Designing a minibinder against an MxaD family protein

Target, an MxaD family protein from an Acidimicrobiaceae bacterium: MGGCPVAPACAGDIVTEHVVKAGYSSAPPEVVWSVLGDYFQLHTWASAINHCSAMTAAPAGPDARRRVVVGSNVLLEEVVEWAPNEVMAYEILGLPKALRSVQNRWVLAAHGTGTSIELTASIEPGPRPPMKLAAKAAARLIGRTNSSLVNDLVASSEKESS

Starting binder, 80 residues: NKEFLKALFELNFKMFFKFKKNKGKYSKEQQKRFYALDIAVGAAKTDAQKLKAAEEIVKLLSPKFPQFLKDLEELKKLAQ

The target site comprises strand residues His51 to Ala54, Arg67, Val69, Val74 and Leu76, loop residues Met55 to Ala57, and helical His43. The binder meets it with Leu5, Phe9, Phe13, Phe16 and Lys20 of helix 1 and Tyr35, Asp38 and Ile39 of helix 2.

Every structure here, like every gain, loss or neutral effect, is computed rather than measured. All mutations are in the binder, and each variant is compared with the baseline, the best design up to that point.

1. What does p.Tyr35Glu + p.Asp38Lys do in helix 2? Result: The variant scores far below the baseline and cannot be placed reliably on the target. Originally, Tyr35 rests against target His51, while Asp38 hydrogen-bonds to target His51 and Ser53 and forms a salt bridge with Arg67. Lysine would bring like charges together, though the loss of the tyrosine ring may also matter.

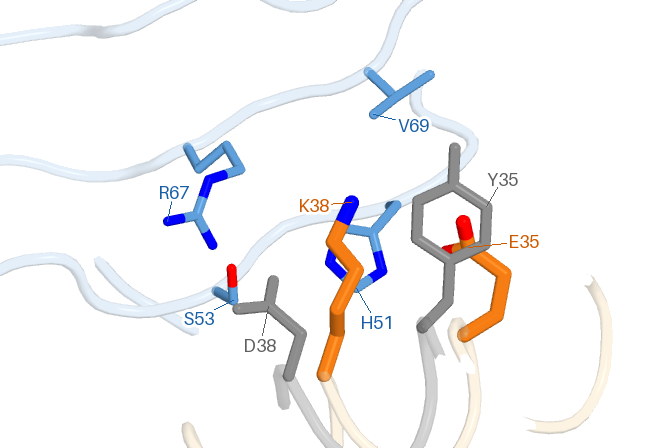
Mutations p.Tyr35Glu + p.Asp38Lys laid onto the earlier pose near target His51, Ser53, Arg67 and Val69, with old side chains gray, new ones orange and target residues blue. Each close-up shows one of several predicted models, with close polar atoms joined by dashes; the discussion ignores those that don't recur across predictions.

2. How does p.Asp38Gln fare alone? Result: It is predicted to be very harmful, leaving the binding position uncertain. Glutamine can hydrogen-bond, but it is longer and uncharged, which suggests that target His51, Ser53 and Arg67 need aspartate's short reach, its negative charge, or both.

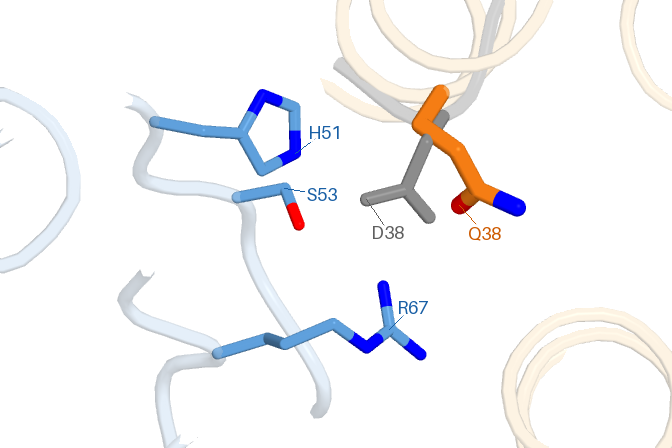
Mutation p.Asp38Gln laid onto the earlier pose near target His51, Ser53 and Arg67.

3. What happens with p.Phe13Ile in helix 1? Result: The change is predicted to be harmless but no real gain, so the baseline stays. Phenylalanine touches target Met55 and Leu76, whereas the smaller isoleucine reaches only Met55. Binder Asn12 gains a hydrogen bond to target Arg67, perhaps offsetting that loss.

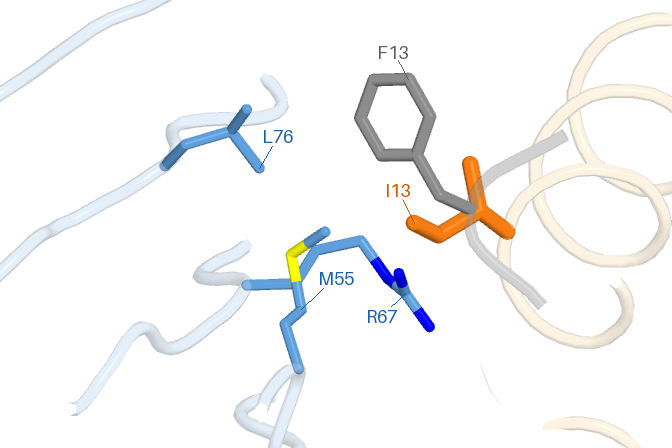
Mutation p.Phe13Ile with target Met55, Arg67 and Leu76.

4. What is the effect of p.Lys20Asn, farther along helix 1? Result: The modelled interaction gets much stronger, and this variant becomes the baseline. Lysine lies against target Val74, which asparagine only grazes, so added contact does not explain the gain. Removing a long, positively charged side chain from beside a hydrophobic residue may be what helps.

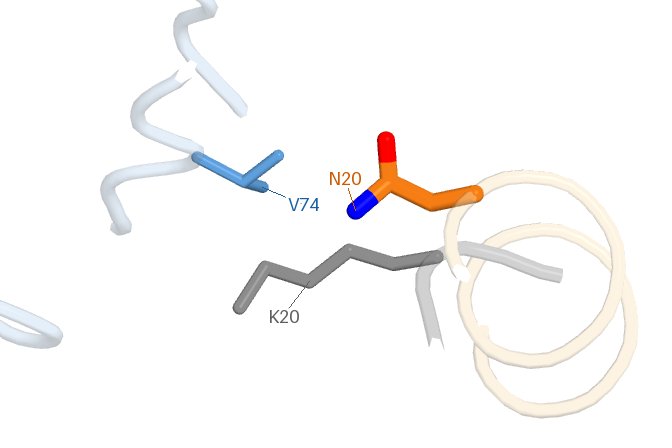
Mutation p.Lys20Asn with target Val74.

5. How does the target loop respond to p.Phe9Tyr? Result: The variant scores far below the new baseline. Both rings lie against target Met55, Thr56 and Ala57, so the contacts leave the drop unexplained. The added hydroxyl may be awkward to accommodate in this particular design.

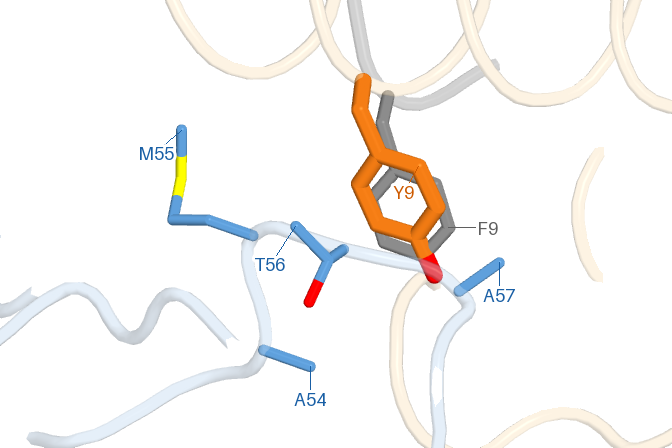
Mutation p.Phe9Tyr with target Ala54, Met55, Thr56 and Ala57.

6. What follows from p.Asn12Asp + p.Asp38Ser? Result: The pair is computed to be highly unfavorable, with no dependable binding arrangement. Position 12, which only brushes target Arg67, gains a negative charge, while position 38 loses the carboxylate that forms the salt bridge. The new aspartate apparently cannot stand in for the old, although the two effects are not separated.

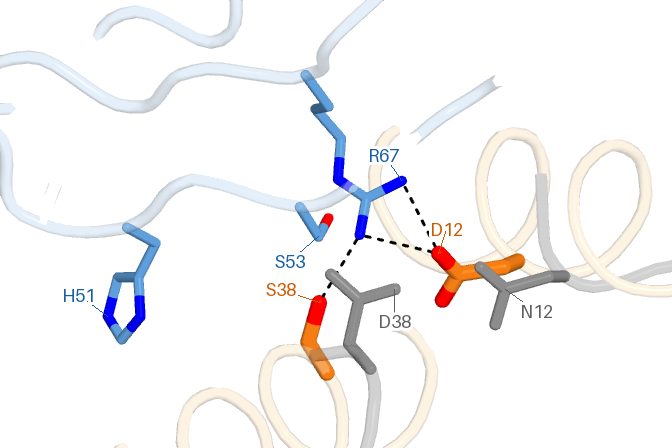
Mutations p.Asn12Asp + p.Asp38Ser with target His51, Ser53 and Arg67.

7. What about p.Phe9Tyr + p.Ala43Lys? Result: Together they are predicted to impair binding severely, and the binder's placement becomes unclear. Binder Ala43, in helix 2, has no lasting target contact to lose. Tyr9 alone already does badly on this baseline, so the lysine's own effect is unknown.

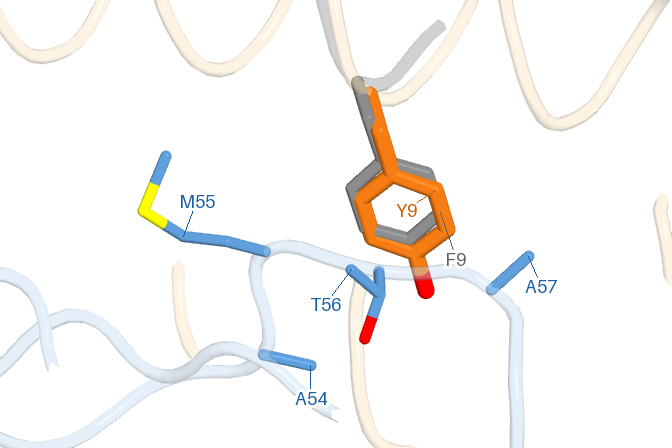
Mutation p.Phe9Tyr with target Ala54, Met55, Thr56 and Ala57.

8. How does p.Phe13His + p.Gln67Glu compare? Result: It scores above the baseline and replaces it. Phe13 touches just target Met55 in the outgoing baseline, while His13 reaches Met55 and Leu76 and hydrogen-bonds to Arg67. Binder Phe9 also picks up target Ala54. A polar ring plausibly suits this border between hydrophobic and charged residues. Binder position 67, in helix 4, makes no persistent target contact in either form, but neither mutation is tested alone.

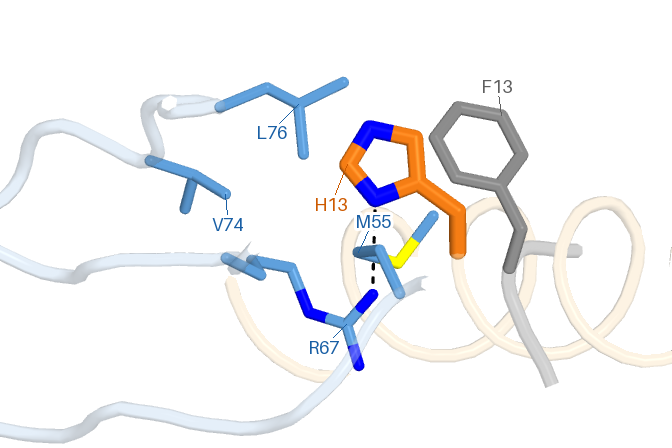
Mutation p.Phe13His with target Met55, Arg67, Val74 and Leu76.

9. What comes of p.His13Val + p.Tyr35Gln? Result: The modelled interaction gets much weaker, and no trustworthy complex emerges. Valine cannot make histidine's side-chain hydrogen bond to target Arg67, and glutamine offers no ring to target His51. Since the similar Ile13 is tolerated in an earlier design, losing Tyr35 may be important, but the blame cannot be divided.

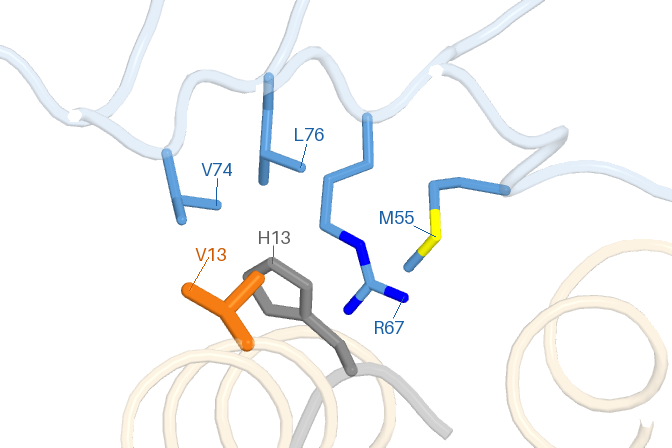
Mutation p.His13Val with target Met55, Arg67, Val74 and Leu76.

10. What does p.Phe9Leu do at the loop? Result: It is computed to be unfavorable. Phenylalanine spans target Ala54 through Ala57, whereas leucine keeps only Thr56 and Ala57. Leucine is still hydrophobic, but it seems too small to cover this stretch as a broad ring does.

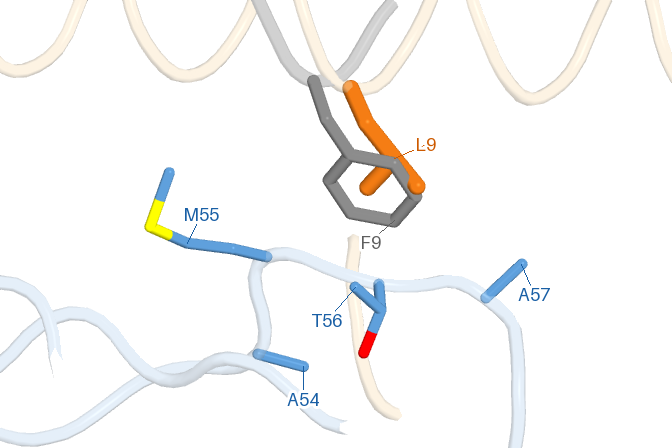
Mutation p.Phe9Leu with target Ala54, Met55, Thr56 and Ala57.

11. How does p.Phe16Trp fare in helix 1? Result: The variant scores below the baseline. Either ring contacts target His51, Arg67, Val69 and Val74, so the contacts give no clear reason. The bulkier indole may fit the same space less comfortably.

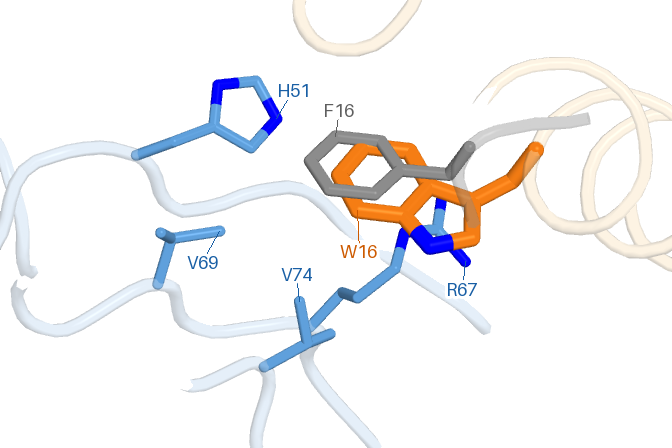
Mutation p.Phe16Trp with target His51, Arg67, Val69 and Val74.

12. What happens with p.Asn12Gln + p.Phe16Lys? Result: The combination is predicted to be very harmful, with no convincing placement on the target. Asn12 only skims target Arg67, but Phe16 covers His51, Arg67, Val69 and Val74. Putting a positive charge beside that arginine and those valines is the likelier cause, though it is not isolated.

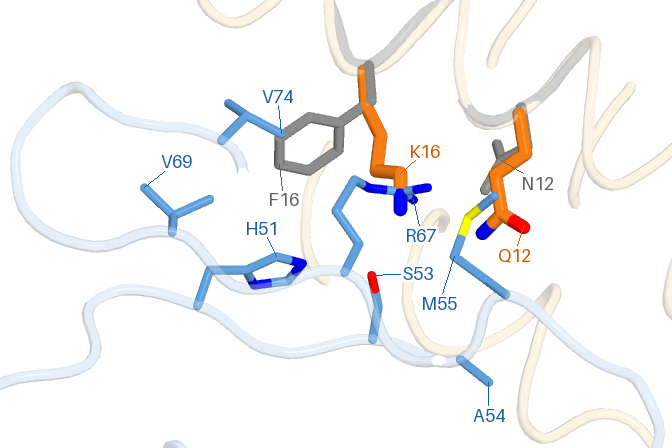
Mutations p.Asn12Gln + p.Phe16Lys laid onto the earlier pose near target His51, Ser53, Met55, Arg67, Val69 and Val74.

13. Where does p.Phe9Tyr + p.Asn20Gln stand? Result: It scores about level with the baseline and is not carried forward. Tyr9 keeps phenylalanine's contacts with target Ala54 through Ala57, and Gln20 touches target Val74, as Asn20 does in this baseline. Tyrosine's earlier penalty therefore seems to depend on context. Gln20, or the His13 and Glu67 now in the binder, could account for the difference.

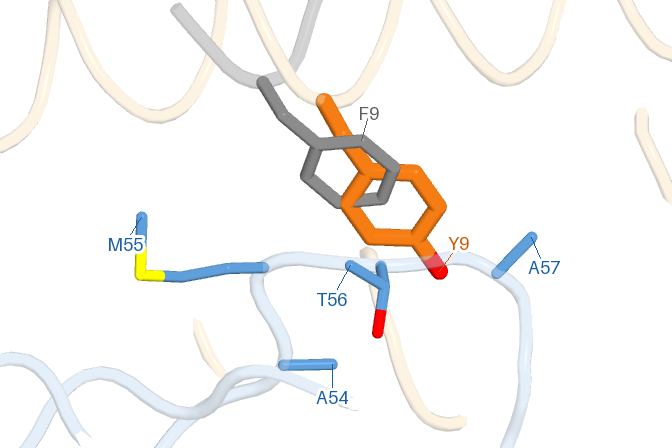
Mutation p.Phe9Tyr with target Ala54, Met55, Thr56 and Ala57.

14. What is the effect of p.Tyr35Phe? Result: The modelled interaction stays about as strong, and the baseline keeps Tyr35. Both side chains sit against target His51, which suggests that the ring supplies the contact and the hydroxyl is dispensable.

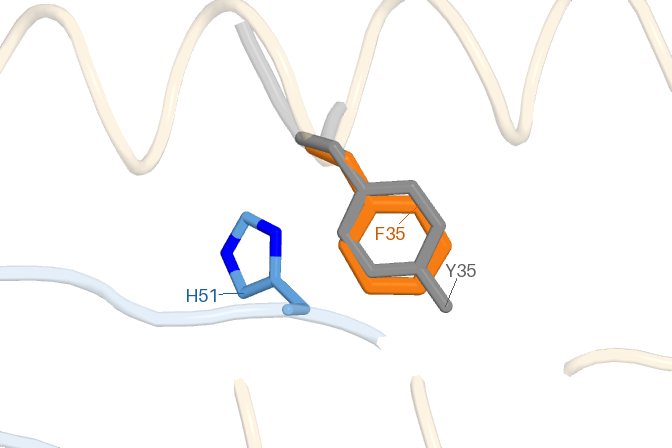
Mutation p.Tyr35Phe with target His51.

15. How does p.Phe17Met perform in helix 1? Result: It is predicted to improve binding and becomes the baseline. Phenylalanine hardly reaches target Val74, whereas methionine settles against it. A flexible hydrophobic chain can probably bend toward the valine in a way the rigid ring cannot.

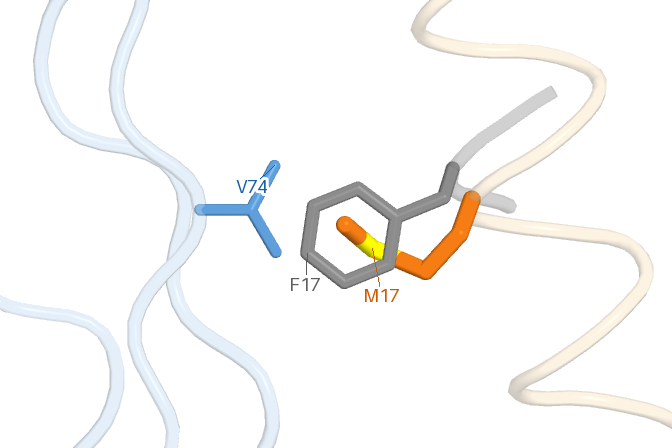
Mutation p.Phe17Met with target Val74.

16. What does p.Gly42Leu do in helix 2? Result: The variant scores far below the baseline. Glycine makes only glancing contact with target Ala54. Leucine presses on target Phe40 and Ala54, but binder Leu5 loses target Ala57. The added bulk may shift the binder enough to loosen helix 1 from the loop.

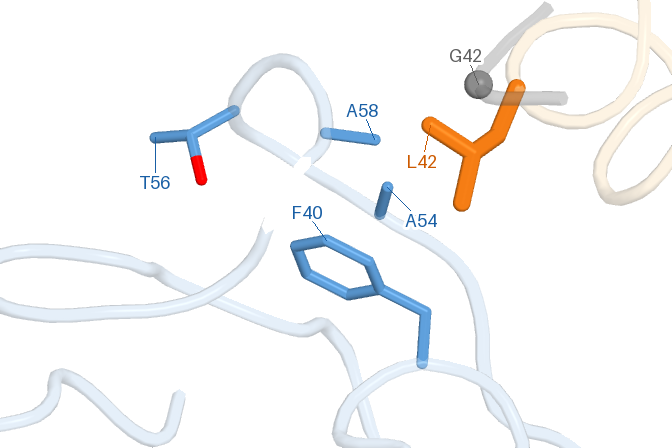
Mutation p.Gly42Leu with target Phe40, Ala54, Thr56 and Ala58.

The best design overall is variant 15, which carries p.Phe13His + p.Phe17Met + p.Lys20Asn + p.Gln67Glu. It scores far above the starting binder, and its interface is predicted with confidence.

Final binder: NKEFLKALFELNHKMFMKFNKNKGKYSKEQQKRFYALDIAVGAAKTDAQKLKAAEEIVKLLSPKFPEFLKDLEELKKLAQ

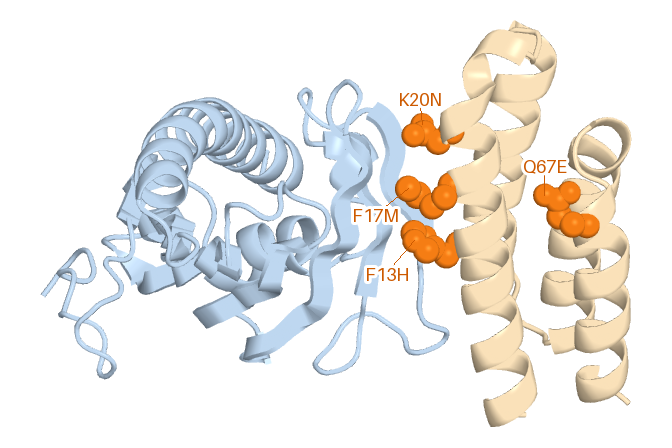
The final complex, with the target pale blue, the binder pale orange and side chains that differ from the start as orange spheres.

What does this target want from a binder? The predictions favor hydrophobic coverage around a small polar core. That core is binder Asp38, which engages target His51, Ser53 and Arg67, and every variant replacing it scores far lower. Beside it, the predictions favor an aromatic ring at binder position 35 against target His51, with Ile39 touching target His43 and His51.

Along helix 1, Leu5 meets target Ala57, and phenylalanine is the most dependable choice at position 9, over the target loop, and at position 16, over target His51, Arg67, Val69 and Val74. Histidine at 13, adopted together with binder Glu67, combines hydrophobic contact with a hydrogen bond to target Arg67. Near target Val74, the predictions favor flexible methionine at 17 and a neutral amide rather than lysine at 20.

They argue against leucine at 9, tryptophan at 16 and bulk in place of Gly42, and they make tyrosine at 9 a risk. Lysine at 16 or 38 and nonaromatic polar residues at 35 also look best avoided, though these appear only in paired mutations.